Changing an antibody against a RelE/ParE family toxin

The target is a bacterial type II toxin-antitoxin system RelE/ParE family toxin, its residues unprefixed below: MKIIYKDTFVERFEKQLKYIAKNNPKSARKLKSELLQRIKSIPENPYLFRKSIYFENDSIRDLVHKGYTIVFRIHENQIELFGFIRFQEKPTD

The starting antibody Fv, numbered sequentially along its heavy (H:) and light (L:) chains, is: VH: QVQLQQSAAELARPGASVKMSCKASGYTFTGEEFHWVKQRPGQGLEWIGYISTYNGYKEYNQNFKDKTTLTADKSSSTAYMQLNSLTSEDSAVYYCAREDFIGDFEYWGQGTLVTVSA VL: DIVLTQSPASLAVSLGQRATISCRASESLSDDGVYFLNWFQQTPGQPPKLLIYGASYLASGVPARFSGSGSGTDFSLNIHPMEEDDTAMYFCQQFLSDPFTFGGGTKLEIK

Predicted structure:
């Protein structure tokens, strides 16, 4: 299976990494590496990831990692990453 | 795609300094890190350090902190490395490298050969 | 600094056979199921080429005869079947902590 990185994912991911890197470049590098390795694991068992809480479509799944959600679509021989969302960790943020 | 073009080979005398360049093209990344790696003939690879064009942040391998100076010009997407107080141990090929922000760590320059001889 | 020890330093393998290269780290390169270990191939006169990202993930365009495995402090690169184009130097690299470090390299050639 191929992984396709859509602009809507790339732009948000880069923006978050630049934000973190402003004051903590080592943390940005670690987060990038963690997320990329989890992304590269998706084709092994794409349907083991939860159904997306954002869409009513069984082929749209969420990869959740450390307060971030990557939204991807399973389509024939492709995994399309199109969403990147940051959750608020605490109500008092 | 992204290409890294390095400056031409340098021939220098002991005690001199050289400054080499690494220019990125086919790109639109902000906050990119340019890494520098040393390889002496028939030897392994040593990481020298990096410079971020996003915020100007630099890190050096301690072994190279007094030997090297890293700078960058954001407007030309060019990173520079200066080697000071050259000795024969500085004779090597010097690579610049950059990770694709969303992909693999696969972009390397062709290398700049530095030869230090009396 | 994290020291990477590769073995063997030199290896000769017959065409079609299996080559196995080991990399041992002085500290664990695993964190929450994520591995901070890459493998590079280098042919003479060329820059290094990324083969394996994160211990086991093939880089773009790398043939399936290359594979990586391992966790913690012990990692391996496997090539099966060995082909003529695989004659090269191979390096492991850690990117868990600064300074990034490389193994000493393994020279692989046809027997």
């Amino acid at each position: 299976m191929k992984i396709i990185y859509k602009d809507t994912f790339v732009e948000r991911f880069e923006k978050q990494l630049k934000y973190i890197a402003k004051n903590n470049p080592k943390s940005a590098r670690k987060l990038k590496s963690e997320l990329l390795q989890r992304i590269k694991s998706i084709p092994e068992n794409p349907y083991l990831f939860r159904k997306s809480i954002y869409f009513e479509n069984d082929s749209i799944r969420d990869l959740v990692h450390k307060g971030y959600t990557i939204v991807f679509r399973i389509h024939e021989n492709q995994i399309e990453l199109f969403g990147f969302i940051r959750f608020q960790e605490k109500p008092t943020d | 795609q992204v290409q890294l073009q390095q400056s031409a080979a340098e021939l220098a005398r002991p005690g001199a300094s050289v400054k080499m360049s690494c220019k990125a093209s086919g790109y639109t990344f902000t906050g990119e890190e340019f890494h520098w790696v040393k390889q002496r003939p028939g030897q392994g690879l040593e990481w020298i350090g990096y410079i971020s064009t996003y915020n100007g942040y630099k890190e050096y391998n301690q072994n190279f902190k007094d030997k090297t100076t890293l700078t960058a010009d954001k407007s030309s997407s060019t990173a520079y490395m200066q080697l000071n107080s050259l000795t024969s141990e500085d004779s090597a090929v010097y690579y610049c490298a950059r990770e694709d922000f969303i992909g693999d760590f696969e972009y390397w320059g062709q290398g700049t050969l530095v030869t230090v001889s009396a | 600094d994290i020291v990477l020890t590769q073995s063997p330093a030199s290896l000769a393998v017959s065409l079609g056979q299996r080559a196995t290269i080991s990399c041992r780290a002085s500290e664990s390169l695993s964190d929450d199921g994520v591995y901070f270990l890459n493998w590079f191939q280098q042919t003479p006169g060329q820059p290094p080429k990324l083969l394996i990202y994160g211990a086991s993930y093939l880089a773009s365009g790398v043939p399936a005869r290359f594979s990586g495995s391992g966790s913690g402090t012990d990692f391996s690169l496997n090539i099966h079947p060995m082909e003529e184009d695989d004659t090269a130097m191979y390096f492991c690299q850690q990117f868990l902590s600064d300074p990034f470090t490389f193994g000493g390299g393994t020279k692989l050639e046809i027997k």

All structures and effects on binding here are computed predictions, not measurements.

1. H:Asn55 hydrogen-bonds to the backbone of Ala21, and L:Asp31 forms a salt bridge with Lys30 near the like-charged Glu34. Are H:p.Asn55Ser and L:p.Asp31Asn worth making together? Probably not; binding is predicted to fall. No reliable bound arrangement emerges, so the cause is unclear, although asparagine cannot keep the salt bridge. The starting design remains the template, the best design so far.

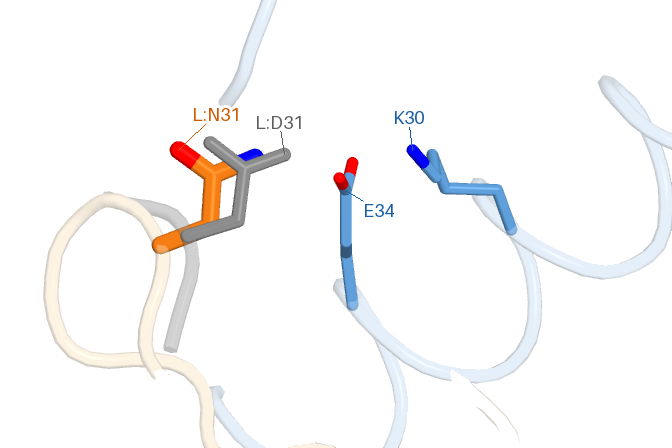
L:p.Asp31Asn beside Lys30 and Glu34, with the old side chain gray, the new one orange and target residues blue. Dashes in these pictures mark polar contacts in a single prediction; some don't hold up in repeat predictions, and the text doesn't count them.

2. H:Gly31, in CDR-H1, makes no steady contact. Would H:p.Gly31Tyr tighten or loosen the grip on the target? Tighten it, the prediction says. Tyrosine lies against Lys18 and Ala21 and bonds to Glu14 through its backbone, while H:Thr30 gains hydrogen bonds to Glu14. The ring probably covers unused helix surface and settles the loop. This becomes the template.

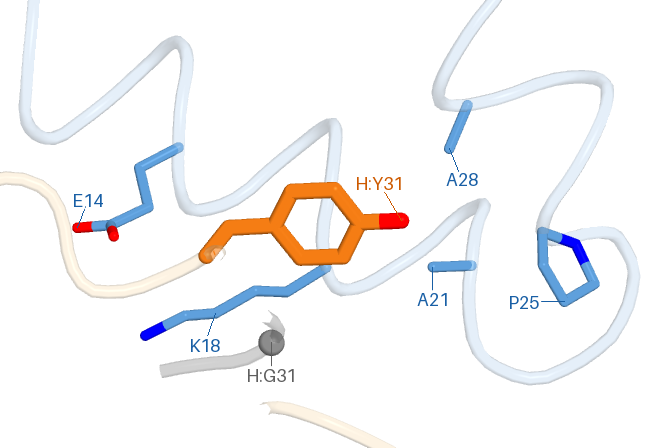
H:p.Gly31Tyr with Glu14, Lys18 and Ala21.

3. H:Ile102 rests against Tyr5, and L:Phe100 against Arg29. What do H:p.Ile102Val and L:p.Phe100Trp do to affinity? Nothing meaningful; predicted affinity holds steady. Valine keeps the Tyr5 contact and adds a backbone hydrogen bond to it. Tryptophan only grazes Arg29, which H:Glu33 now packs against. Small gains and losses may cancel, and the template stays.

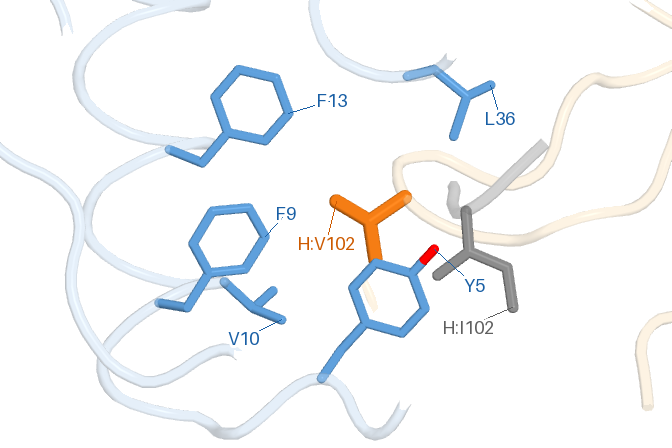
H:p.Ile102Val with Tyr5, Phe9 and Val10.

4. H:Ile102 touches Tyr5 from CDR-H3, and L:Asp32 forms a salt bridge with Lys66 from CDR-L1. Do H:p.Ile102Leu and L:p.Asp32Asn make the antibody bind better? Yes, predicted binding goes up. Leucine still meets Tyr5, while asparagine gives up the salt bridge and finds no steady partner. These contacts do not explain the gain. Both changes enter the template.

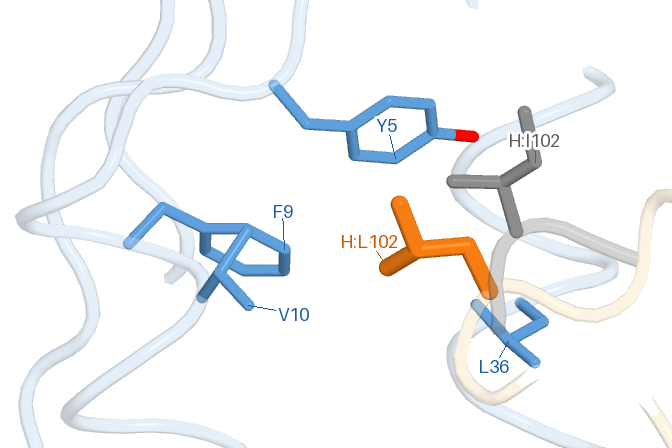
H:p.Ile102Leu with Tyr5, Val10 and Leu36.

5. H:Tyr31 now touches Glu14, Leu17, Lys18, Ala21 and Ala28, and L:Phe36 lies against Lys30. Is combining H:p.Tyr31Ile with L:p.Phe36Leu deleterious? Yes, severely so in the prediction. The complex has no dependable placement. Smaller aliphatic side chains may fail to replace the rings' broad surfaces, but neither change can be blamed alone. Both are dropped.

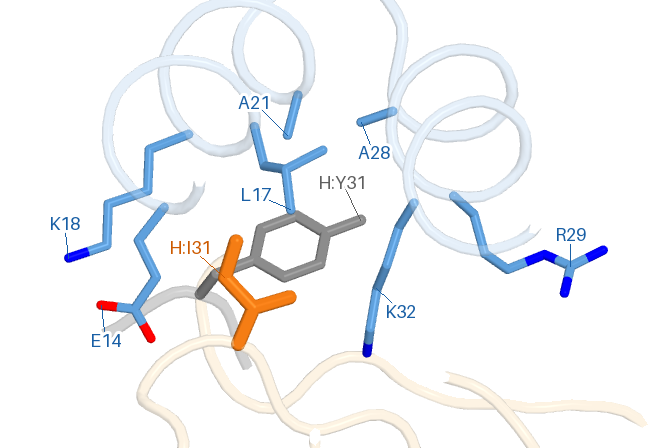
H:p.Tyr31Ile with Glu14, Leu17, Lys18 and Ala21.

6. H:Tyr54, in CDR-H2, leans on Lys18, while L:Ser56 has no steady partner. Are H:p.Tyr54Phe and L:p.Ser56Arg worth it? Probably, yes. A gain in binding is predicted. Phenylalanine touches both Lys18 and Ala21, and arginine makes no lasting contact. A ring without a hydroxyl may better suit this nonpolar patch, though the arginine could contribute indirectly. Both join the template.

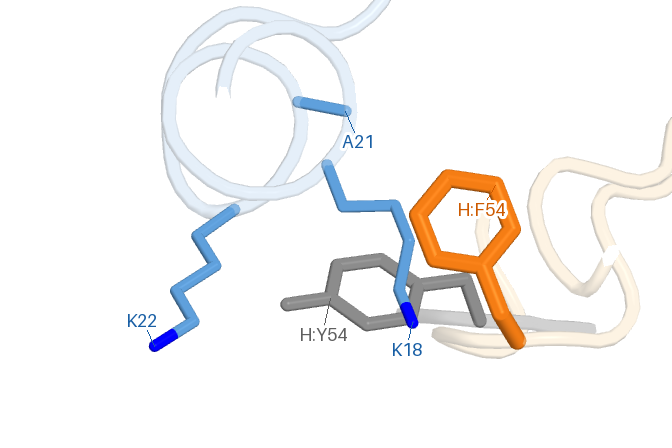
H:p.Tyr54Phe with Lys18, Ala21 and Lys22.

7. L:Gly54, in CDR-L2, just brushes Gln37. Would L:p.Gly54Asp tighten or loosen the grip? Loosen it greatly, according to the model. Aspartate packs against and hydrogen-bonds to Gln37, and other contacts appear, including an H:Glu99 salt bridge to Arg29. However, L:Tyr53 loses Gln37, H:Phe54 loses Ala21 and H:Phe101 loses Lys32. A charged side chain in this close space probably shifts the whole fit. Glycine stays.

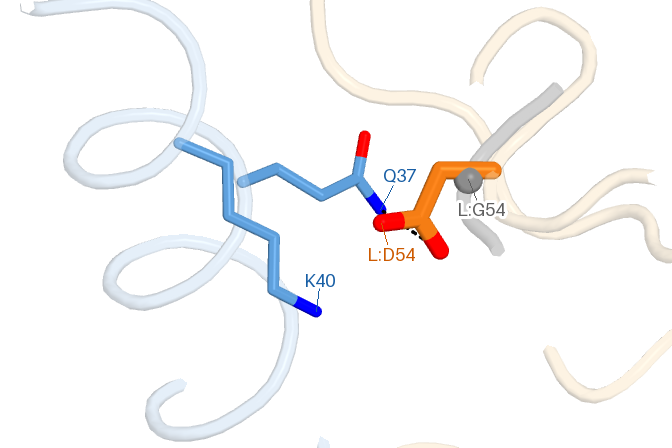
L:p.Gly54Asp with Gln37 and Lys40.

8. In CDR-L1, L:Asp31 now just sits near the like-charged Glu34, L:Val34 touches Glu34, and L:Phe36 touches Lys30. What do L:p.Asp31Glu, L:p.Val34Ala and L:p.Phe36Tyr do to affinity? They are predicted to raise it. Glutamate bridges to Lys30, though still near Glu34; alanine keeps its contact; and tyrosine meets Ser33 as well as Lys30. L:Asn32 hydrogen-bonds to Glu34 and the H:Leu102 backbone to Lys40, while H:Tyr50 leaves Arg29. Longer reach and reduced bulk may together seat the loop better. All three enter the template.

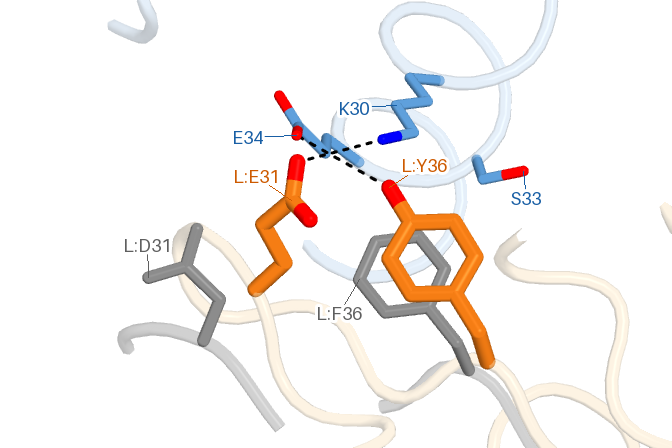
L:p.Phe36Tyr and L:p.Asp31Glu with Lys30, Ser33 and Glu34.

9. In CDR-L3, L:Leu96 skims Lys30 and L:Ser97 has no steady contact. Do L:p.Leu96Tyr and L:p.Ser97Asp improve binding? No, predicted binding stays about the same. Tyrosine packs against Lys30, aspartate bridges to Lys26, and L:Glu31 is no longer close to Glu34. Exposed salt bridges often add little, since water already stabilizes the charges, which may apply here. Neither change is kept.

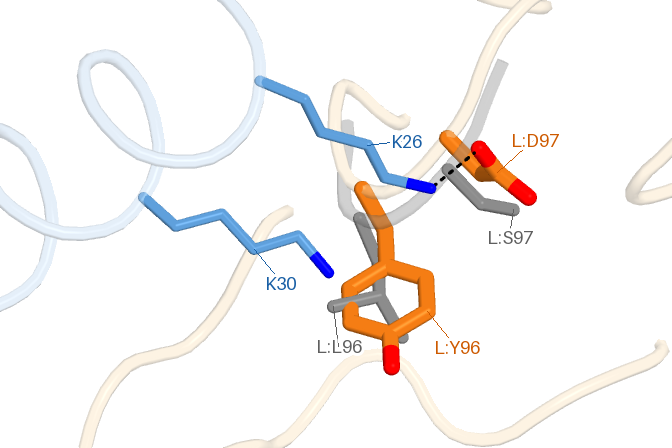
L:p.Leu96Tyr and L:p.Ser97Asp with Lys26 and Lys30.

10. L:Leu96 still has only slight contact with Lys30. Is L:p.Leu96Tyr alone deleterious? No, it is predicted to be neutral. Tyrosine packs against Lys30 and bonds to it through its backbone, and H:Tyr50 returns to Arg29. With L:Glu31 and L:Tyr36 already engaging Lys30, another partner may be redundant. The template stays.

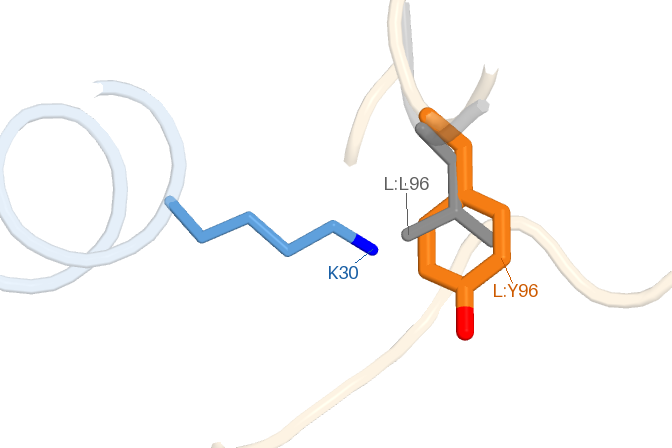
L:p.Leu96Tyr with Lys30.

11. H:Phe29 sits against Val10 and Glu14, while L:Leu96 grazes Lys30. Is H:p.Phe29Tyr with L:p.Leu96Tyr worth it? Not for binding; no change is expected. H:Tyr29 keeps the same partners, and L:Tyr96 repeats its contacts from step 10. The extra hydroxyl on H:Tyr29 apparently finds nothing useful to do. Neither change is adopted.

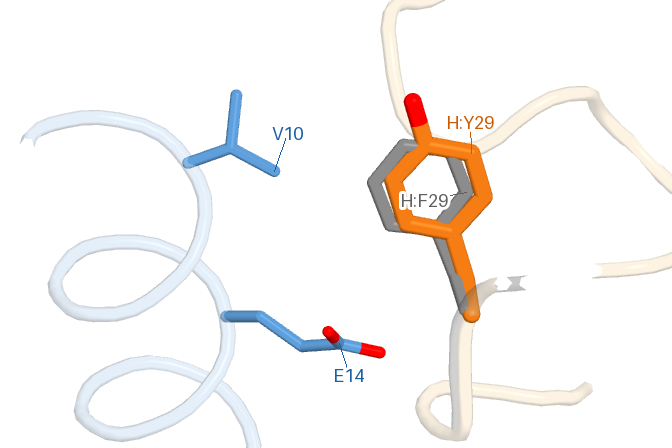
H:p.Phe29Tyr with Val10 and Glu14.

12. The framework residue L:Tyr53 lies against Gln37 and Lys40. Would L:p.Tyr53Ile tighten or loosen the grip? It is expected to loosen it. Isoleucine touches Leu36 instead. H:Phe101 loses Leu17 and Lys32, and the Lys40 hydrogen bond passes from the backbone of H:Leu102 to that of L:Leu58. Although H:Tyr31 gains Ala21, the ring seems needed to brace this helix and position CDR-H3. Tyrosine stays.

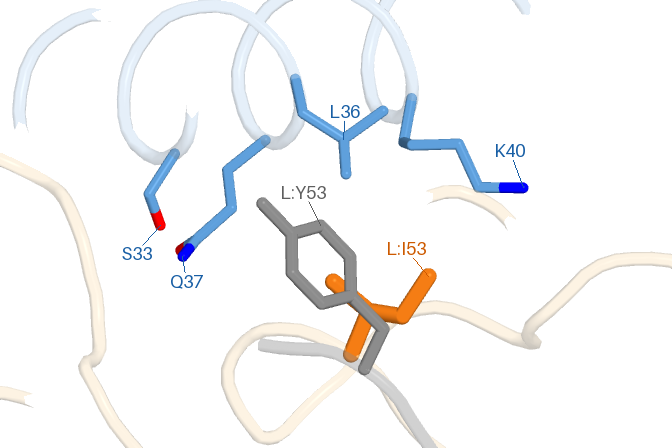
L:p.Tyr53Ile with Leu36, Gln37 and Lys40.

13. L:Tyr57, in CDR-L2, covers Gln37, Lys40 and Ser41. What does L:p.Tyr57Ile do to affinity? Nothing meaningful is predicted. Isoleucine keeps Gln37 and Lys40 and loses only Ser41, suggesting that nonpolar bulk is enough here. The template is unchanged.

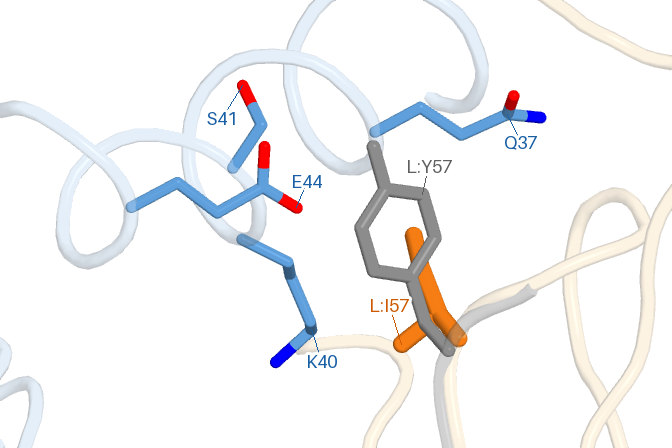
L:p.Tyr57Ile with Gln37, Lys40 and Ser41.

14. H:Gly103 lightly touches Leu36 and Lys40, and the L:Tyr35 backbone hydrogen-bonds to Gln37. Do H:p.Gly103Ser and L:p.Tyr35Asn improve binding? No, computed binding stays about level. Asparagine keeps the backbone bond, which needs no ring. The serine backbone bonds to Lys32, H:Glu99 bridges to Arg29, H:Asp104 bridges to Lys32, and H:Tyr50 regains Arg29. Against that, H:Phe101 loses Lys32 and H:Leu102 loses Lys40. This looks like an even trade, and the template stays.

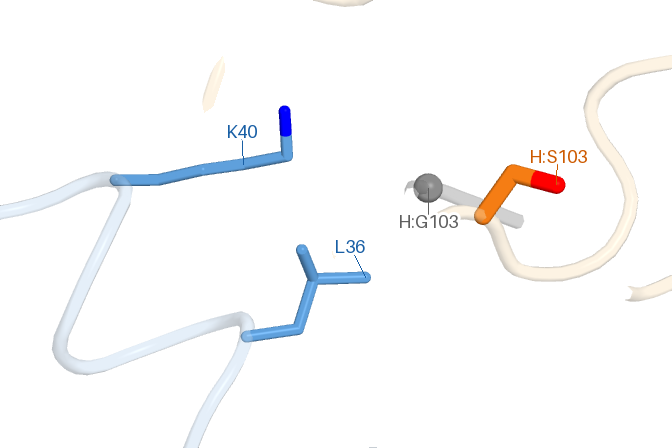
H:p.Gly103Ser with Leu36 and Lys40.

15. H:Phe101 contacts Phe13, Glu14, Leu17 and Lys32; L:Tyr57 contacts Gln37, Lys40 and Ser41; and L:Phe100 contacts Arg29. Are H:p.Phe101Val, L:p.Tyr57Ile and L:p.Phe100Trp deleterious together? No, the prediction is neutral. Valine retains Phe13 and Glu14, isoleucine retains Gln37 and Lys40, and tryptophan rests on Arg29, as does H:Tyr50. L:Asn32 stops packing against Glu34, and L:Glu31 is no longer near that charge. The surviving contacts may suffice, or the changes may offset each other. None is kept.

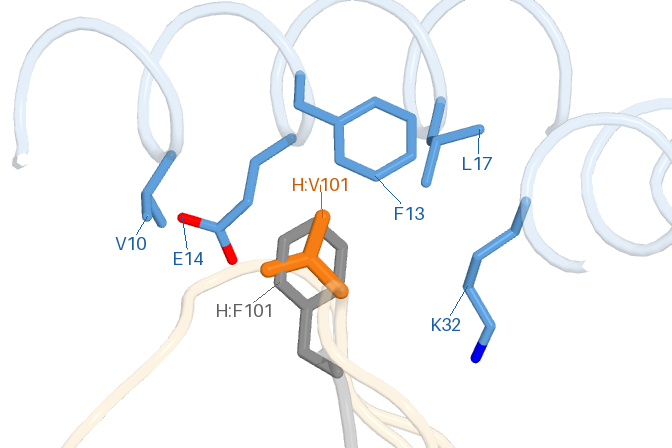
H:p.Phe101Val with Phe13, Glu14, Leu17 and Lys32.

The best design is the template from step 8, predicted to bind far better than the start. It carries H:p.Gly31Tyr, H:p.Tyr54Phe, H:p.Ile102Leu, L:p.Asp31Glu, L:p.Asp32Asn, L:p.Val34Ala, L:p.Phe36Tyr and L:p.Ser56Arg: VH: QVQLQQSAAELARPGASVKMSCKASGYTFTYEEFHWVKQRPGQGLEWIGYISTFNGYKEYNQNFKDKTTLTADKSSSTAYMQLNSLTSEDSAVYYCAREDFLGDFEYWGQGTLVTVSA VL: DIVLTQSPASLAVSLGQRATISCRASESLSENGAYYLNWFQQTPGQPPKLLIYGARYLASGVPARFSGSGSGTDFSLNIHPMEEDDTAMYFCQQFLSDPFTFGGGTKLEIK

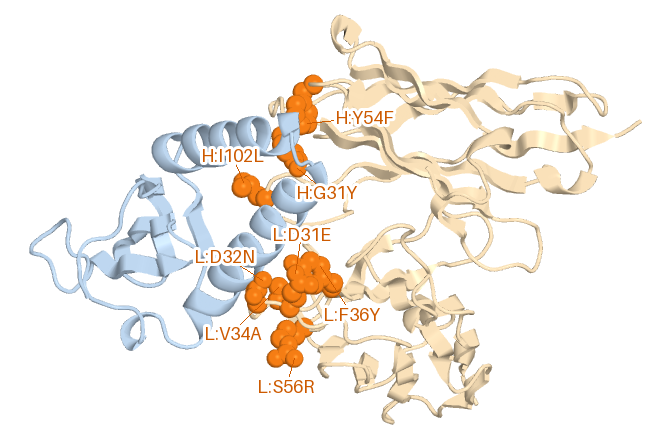
The final complex, with the target pale blue, the antibody pale orange and side chains that differ from the start as orange spheres.

The predictions favor aromatic rings laid along this target's helices. H:Tyr31, the only gain isolated to one change, covers Glu14, Leu17 and Lys18, supported by hydrogen bonds from H:Thr30 and packing from H:Phe54. L:Tyr53 lies against Gln37 and Lys40, and L:Tyr36 against Lys30 and Ser33. Acidic side chains meet the basic residues: L:Glu31 at Lys30, L:Asp98 at Lys26 and Arg29, and H:Glu99 at Lys32. An aliphatic residue at H:102 suits Tyr5, while L:57 accepts either tyrosine or isoleucine.

The predictions argue against replacing L:Gly54 with aspartate or L:Tyr53 with isoleucine, against trading the rings at both H:31 and L:36 for aliphatic side chains, and against shortening H:Asn55 while removing the charge at L:31. Extra contacts from CDR-L3 to Lys26 and Lys30 bring no predicted benefit.